Designing a minibinder against a FeoA-like domain

The surface this binder covers is a largely nonpolar patch of beta strands and an adjoining proline-containing loop. It belongs to a ferrous iron transporter FeoA-like domain-containing protein from Bacillota.

Target sequence: MENQNTLNKIKSNNYVEVINLDVNGDMRRRFLDLGIIKGTRIKILYRSPLGDPRAYLIRGAVIAIRDEEAEHIYVQSINKEMN

Starting binder, 63 residues: MTEYEEAIEFVENADLDDPEQIERALRLLTKLAPHPEKFSSAEMARVIVLYAKVKERREELSQ

Predicted starting complex, target first:
Amino acid sequence: MENQNTLNKIKSNNYVEVINLDVNGDMRRRFLDLGIIKGTRIKILYRSPLGDPRAYLIRGAVIAIRDEEAEHIYVQSINKEMN
Amino acid sequence: MTEYEEAIEFVENADLDDPEQIERALRLLTKLAPHPEKFSSAEMARVIVLYAKVKERREELSQ
């Protein structure tokens, strides 16, 4: 049993680390251009007033990702380092 | 100016101690929410974050 989930299922105000991308083609290219690769740390911020998309903090930038896209990003929970 | 630019300009200059300006900020940001395809990922993220912050301020003032 693996301790991983897709990005869209993580509760707000949590930190995760990217394990894998389950997507090909243009969407994969977009994720790579945004810096979403294995090892990237992401903080889950807020949902749109309508529930989707959601804002994330990724490599110092805040970007919106739809749940439909985020479900292809596999992550694992991490504890924020206090240092 | 675009609808996005007008909304952001208002929100960035709004007096968040004034309930009428808080409500207007939330209305302007809410009008952008249904149309994420019209904005970059960064622009939509800014809308989302600003909405959350202004809404938090409204809740603080209502207590």

The binder's third helix lies across the strands, with its I48 among target Y46, R47, S48, P53, R54 and A55. The end of its second helix meets target P49 and L50. Each round mutates the parent sequence, meaning the best design so far. All structures are predicted, and every change in binding is computed from them rather than measured.

1. What does I48A/A52L do to the starting design? Predicted affinity is much lower. Alanine removes most of the side chain that spans the target's strands, while leucine adds bulk where binder A52 rests against target Y46. The variant cannot be placed reliably on the target, and a cavity, crowding or both could be responsible.

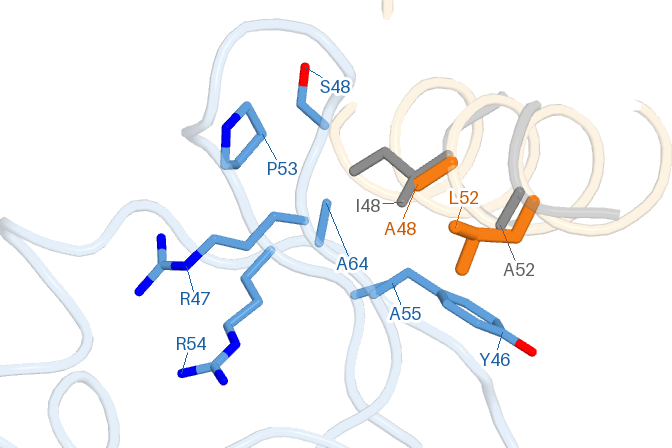
I48A/A52L is overlaid on the parent's pose near target Y46, P53 and A55, with old side chains gray, new ones orange and target residues blue. In every panel, a dashed line is a polar contact in that particular model; some don't hold up in repeat predictions, and the text doesn't count them.

2. How does A42I/M44Q/Y51L fare? It has far lower predicted affinity, and its placement is uncertain. In the parent, M44 lies against target P53 and A64, Y51 covers target P49, and A42 grazes target V62. Glutamine may be too polar for that setting, and leucine gives up an aromatic ring suited to proline, but the effects cannot be separated.

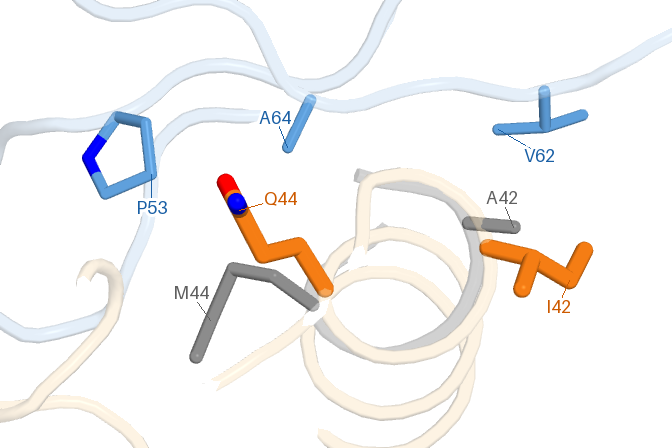
M44Q and A42I are laid onto the parent's pose beside target P53, V62 and A64.

3. What follows from T2S, at the binder's N-terminus? Predicted affinity is lower. Neither threonine nor serine keeps contact with the target. Elsewhere, binder S41 loses a hydrogen bond to the backbone of target A64, which may account for the drop, although the contacts do not show how the mutation would cause this.

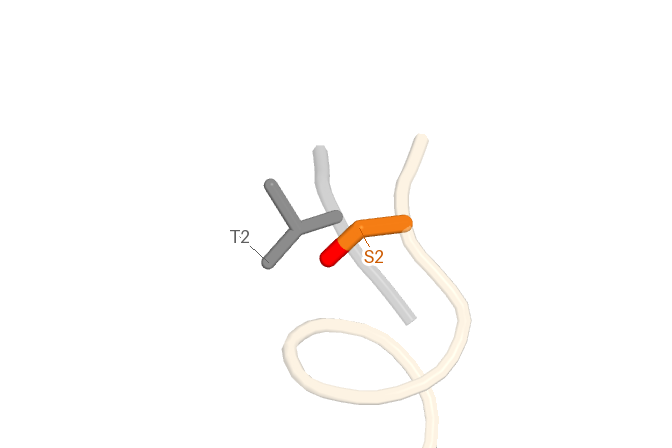
T2S is shown with no target residue close enough to draw.

4. Where does E37Q/V49T/A52T take the design? The result is a much lower predicted affinity. Binder V49 sits against target Y46, whereas threonine only brushes target Y46 and V62. Binder position 52 keeps its contact with the tyrosine, and loop position 37 stays off the target. Looser packing and new hydroxyls beside the aromatic ring are plausible causes.

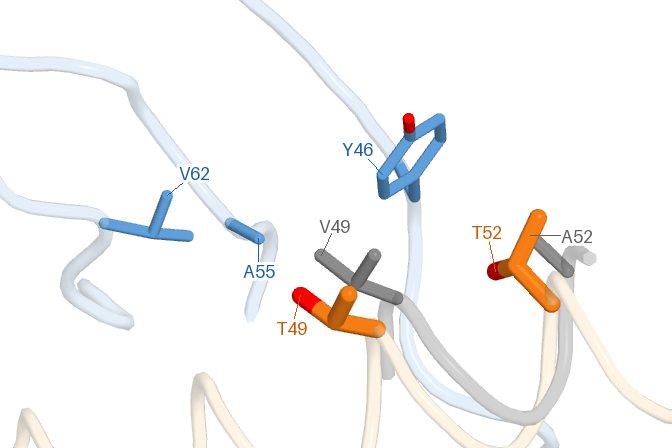
V49T and A52T appear with target Y46, A55 and V62.

5. What is the effect of K38R/S62A? Predicted affinity is essentially unchanged, and the starting design remains the parent sequence. Binder position 38 is in a loop and position 62 ends the third helix. Neither engages the target before or after, which fits the neutral result.

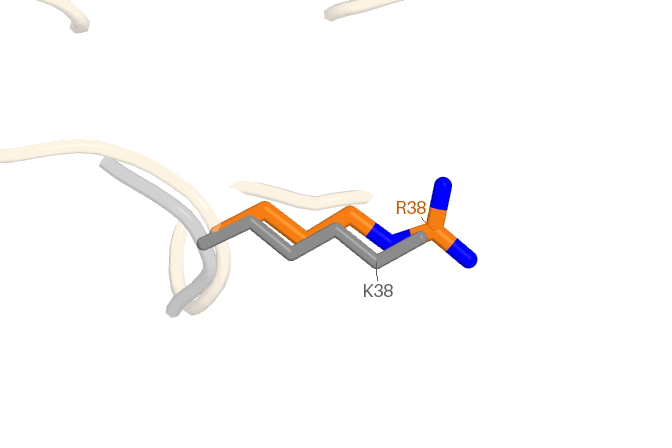
K38R is drawn without any nearby target residue.

6. How does the binder respond to S41D/I48V? Its predicted affinity is far lower, and no dependable bound arrangement emerges. Binder S41 hydrogen-bonds to the backbone of target A64, and aspartate swaps its hydroxyl donor for a negative charge. Valine shortens binder I48 by one carbon, possibly loosening its fit. Either change might suffice.

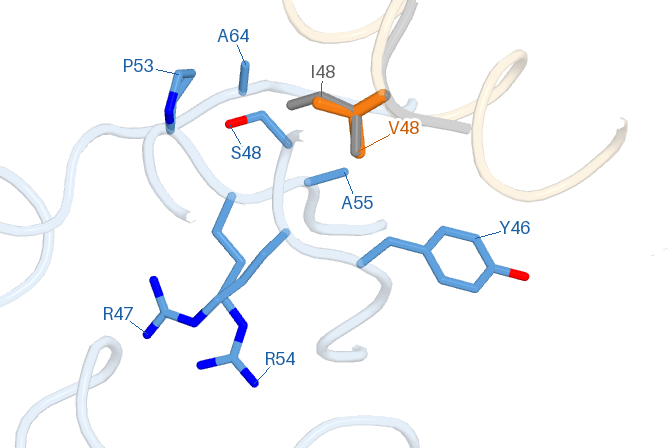
I48V is shown among target Y46, S48, P53 and A55.

7. What happens with A42L/A52Y? Predicted affinity comes out much lower. Binder L42 only skims target V62 and I63, little more than alanine does. Binder Y52 stays against target Y46 and even adds a hydrogen bond to the backbone of target R47. These contacts do not explain the loss, though extra bulk may disturb how the helix sits.

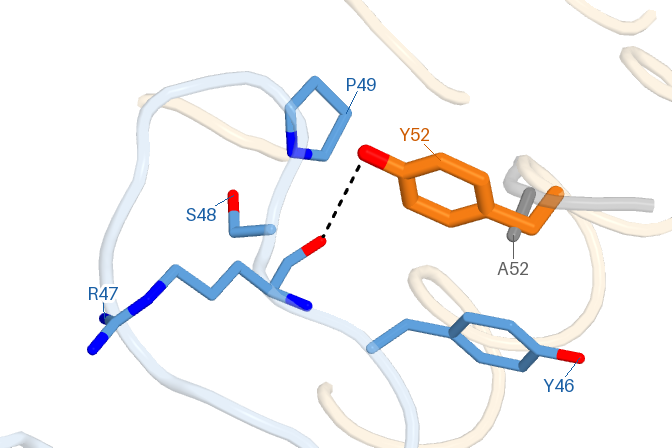
A52Y appears beside target Y46, R47, S48 and P49.

8. And A52F alone? This gives a far lower predicted affinity. The parent's alanine fits against target Y46, but with phenylalanine the binder has no reliable placement. Because this mutation stands alone, it suggests that position 52 has little room for a large side chain, consistent with rounds 1 and 7.

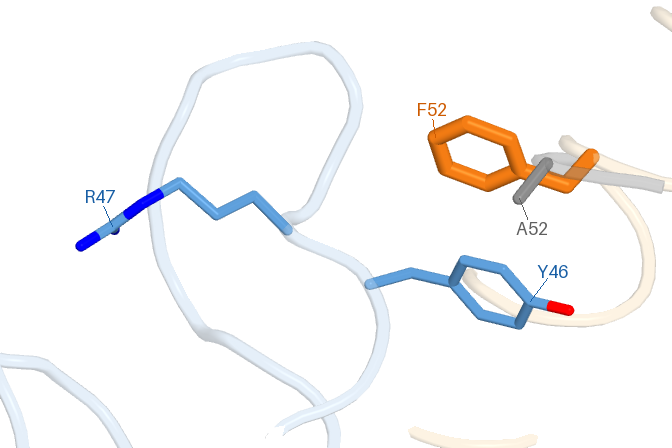
A52F is drawn with target Y46 and R47.

9. What comes of V11A/A45G/E59D? Predicted affinity is higher, and this becomes the parent sequence. Binder A45 rests on target V62, I63 and A64, whereas glycine only grazes target A55, V62 and A64. Binder M44 also loses its contact with target P53, and positions 11 and 59 stay off the interface. Removing a methyl may let the helix settle more comfortably, but the thinner contacts do not explain the gain, and no one mutation can claim it.

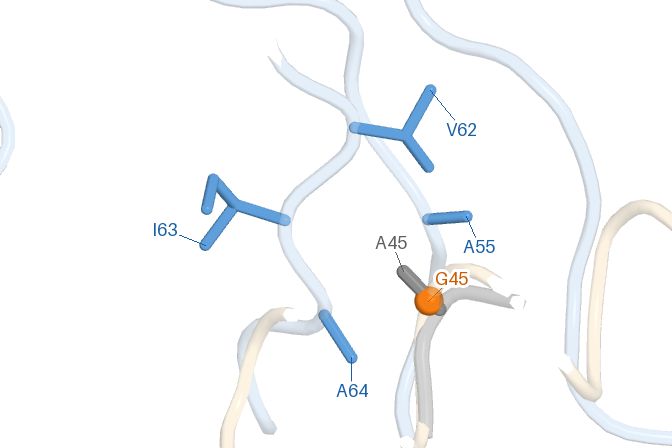
A45G is shown facing target A55, V62, I63 and A64.

10. How does P36I compare with the new parent? It is much lower in predicted affinity. Both side chains reach target P53 from the binder's loop, but binder A33 now loses its contact with target P49. Proline restricts the backbone, so it may hold the loop in a shape that positions the second helix.

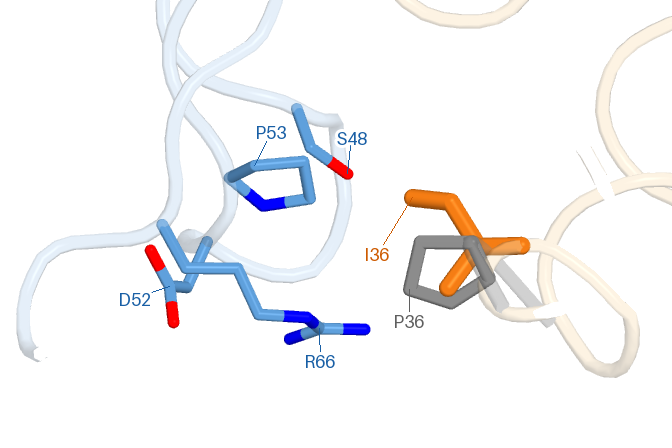
P36I appears with target S48, D52, P53 and R66.

11. What does I48F bring? Predicted affinity is far lower, with no trustworthy bound structure. Isoleucine fits between the target stretches Y46 to S48 and P53 to A55. Phenylalanine is also hydrophobic, but larger and flat, so this site probably selects for shape as well as nonpolar character.

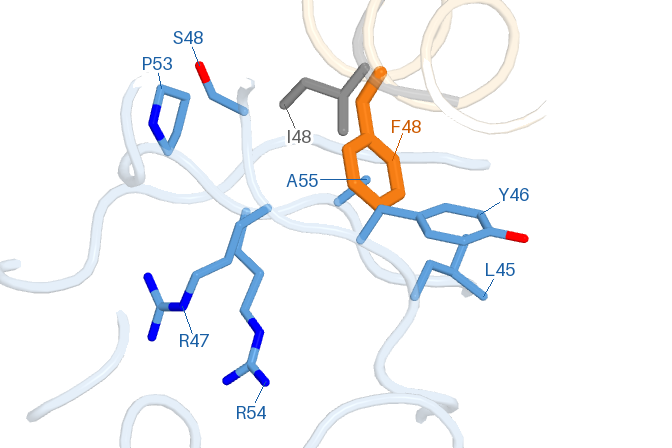
I48F is overlaid on the parent's pose near target L45, Y46, P53 and A55.

12. How does A33W/A42E/E56W turn out? The variant's predicted affinity is much lower, and its position on the target is unresolved. Binder A33 nestles against target P49 and L50, where tryptophan may not fit. Glutamate brings charge near nonpolar target V62, and the other tryptophan adds bulk where binder E56 brushes target Y46. Any of these could contribute.

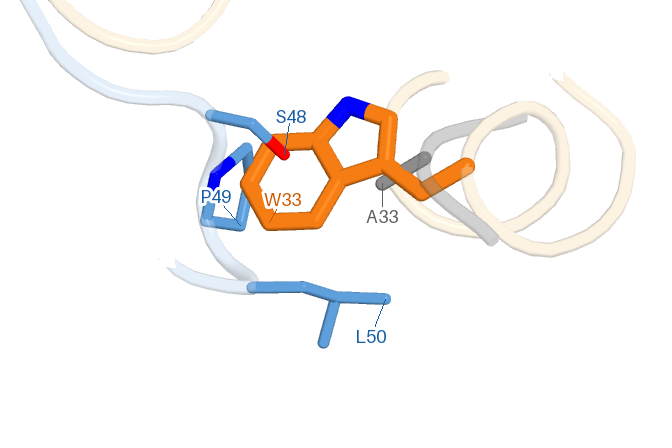
A33W is laid onto the parent's pose by target S48, P49 and L50.

13. What about A33L/I48Y? Predicted affinity ends up far lower, and the binder has no convincing placement. Leucine enlarges the side chain facing target P49 and L50, while tyrosine puts a ring and a hydroxyl into the isoleucine's site. Round 11 makes I48Y a likely cause, without clearing A33L.

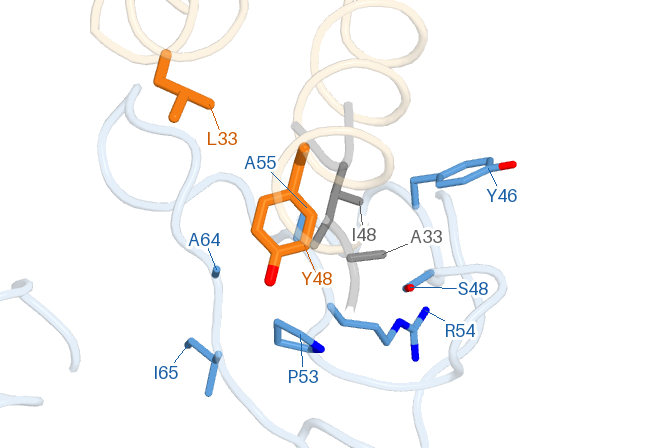
I48Y and A33L are shown with target Y46, S48, P53 and A55.

14. Which way does G45Y/I48Y move the prediction? It moves to much lower predicted affinity, without a reliable complex. Binder G45 lies just over target A55, V62 and A64, about a helical turn from binder I48. Two rings on this face could prop the helix away from the strands.

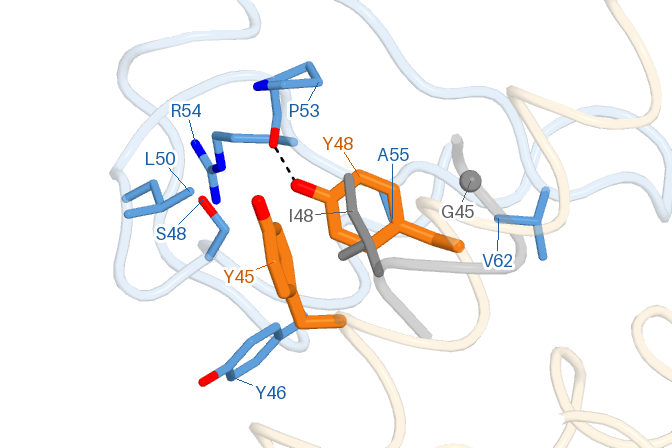
I48Y and G45Y appear near target Y46, P53, A55 and V62.

15. What results from G45Q/K53R? Predicted affinity is far lower, and the bound arrangement is uncertain. Binder K53 only grazes target Y46 in this parent, and arginine preserves its charge. Glutamine is the likelier cause, since it needs room between helix and strands that glycine does not, but it is not tested alone.

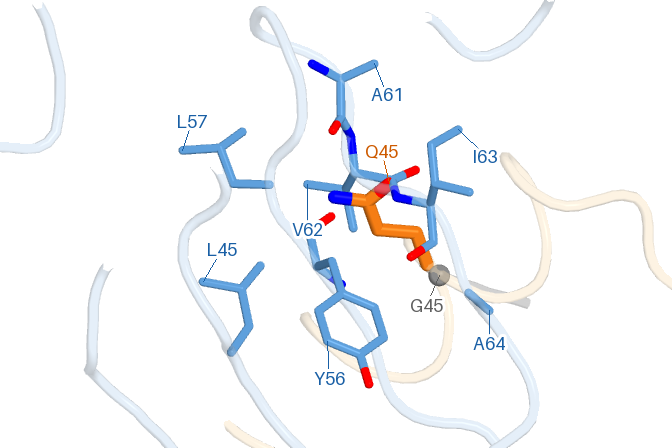
G45Q is overlaid on the parent's pose near target L57, V62, I63 and A64.

16. How does F10Y/F39Y fare? It has higher predicted affinity, and both mutations pass into the parent sequence. Each adds a hydroxyl to a ring, one in the binder's first helix and one in the loop before its third. Neither position has a lasting target contact before or after, so the contacts leave the gain unexplained.

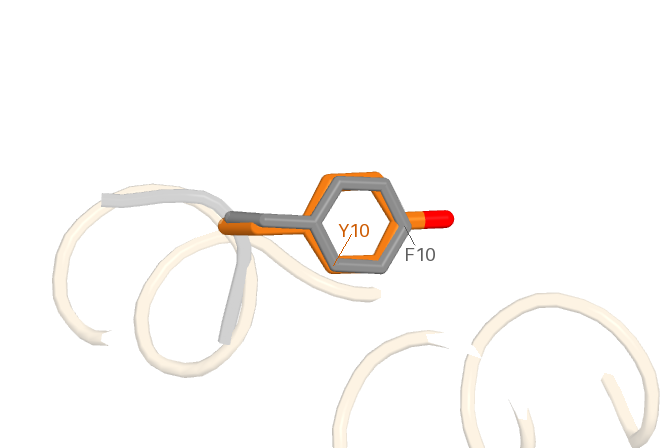
F10Y is shown with no target residue in drawing range.

17. What does P34K do? Predicted affinity is higher, and the mutation is carried forward. Lysine lies against target L50 as proline does, while binder A33 loses its contact with that leucine. Lysine's long hydrocarbon stem can supply nonpolar packing, and its backbone may suit the second helix better, though no added contact accounts for the improvement.

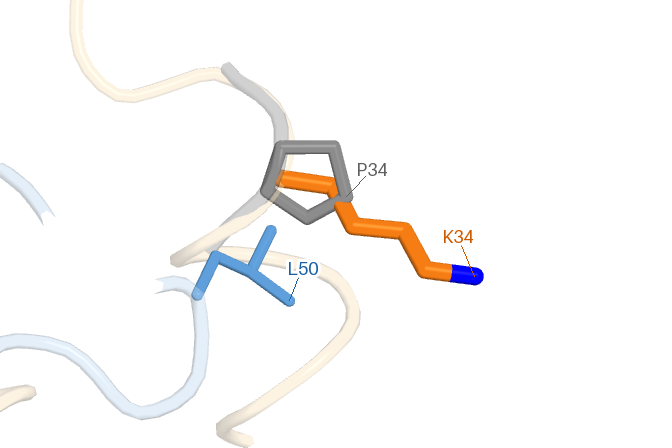
P34K is drawn beside target L50.

18. What follows from K34I/M44L/A52T? Much lower predicted affinity follows. Binder positions 34 and 52 still meet target L50 and Y46, respectively. However, binder L44 only skims target P53 and A64, where methionine rests firmly on A64, and binder P36 loses target P53. Branched leucine may fit less well than flexible methionine, although A52T also features in the loss in round 4.

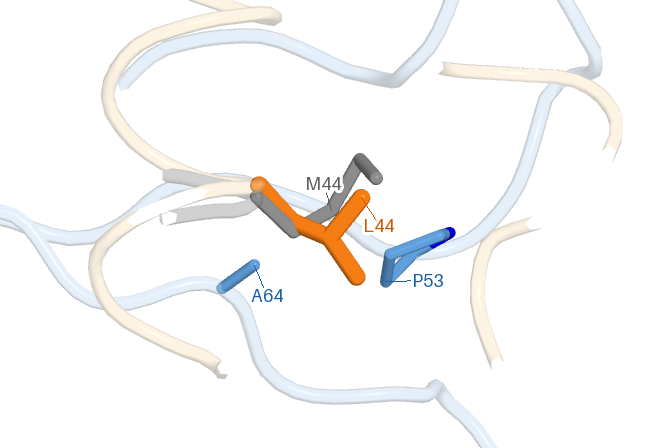
M44L appears with target P53 and A64.

19. How does K34M/G45I/I48W compare with its parent? Predicted affinity is far lower, and the variant cannot be positioned with confidence. Methionine could plausibly replace lysine against target L50. The other mutations add considerable bulk to the helix face that meets the strands, so crowding there is the more likely explanation.

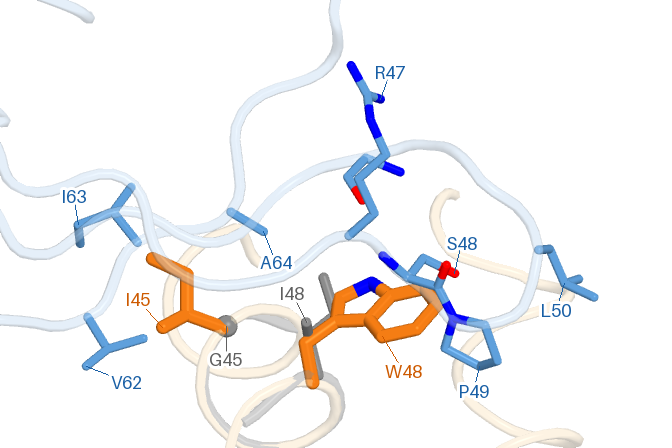
I48W and G45I are laid onto the parent's pose near target S48, P53, V62 and A64.

The best design is the one from round 17. It carries F10Y/V11A/P34K/F39Y/A45G/E59D, has a confidently modelled interface, and is much higher in predicted affinity than the start.

Final sequence: MTEYEEAIEYAENADLDDPEQIERALRLLTKLAKHPEKYSSAEMGRVIVLYAKVKERRDELSQ

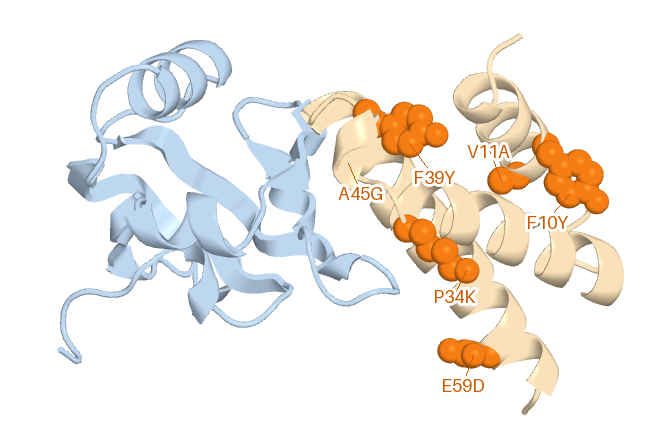
The whole final complex shows the target in pale blue and the binder in pale orange, with side chains that differ from the start as orange spheres.

The predictions favor a helix lying close against this target's strands. Its centerpiece is binder I48, between target Y46 to S48 and P53 to A55. Every variant replacing it, with a smaller or larger residue, has much lower predicted affinity, although only I48F is tested alone. Around it, the favored binder has glycine at 45, alanine at 52 and valine at 49, the last two against target Y46. Binder M44 and Y51 extend the nonpolar packing to target A64 and P49, respectively.

Binder S41 supplies the polar anchor, hydrogen-bonding to the backbone of target A64 and, in the final design, to target R30. Along the target's loop, the predictions favor binder A33 on target P49, lysine over proline at binder position 34 against target L50, and binder P36 on target P53.

They most clearly disfavor aromatic bulk at binder positions 48 and 52, and isoleucine in place of P36. On the weaker evidence of combined mutations, they also argue against large side chains at binder positions 33, 42 and 45, threonine beside target Y46, and replacing binder S41 or M44.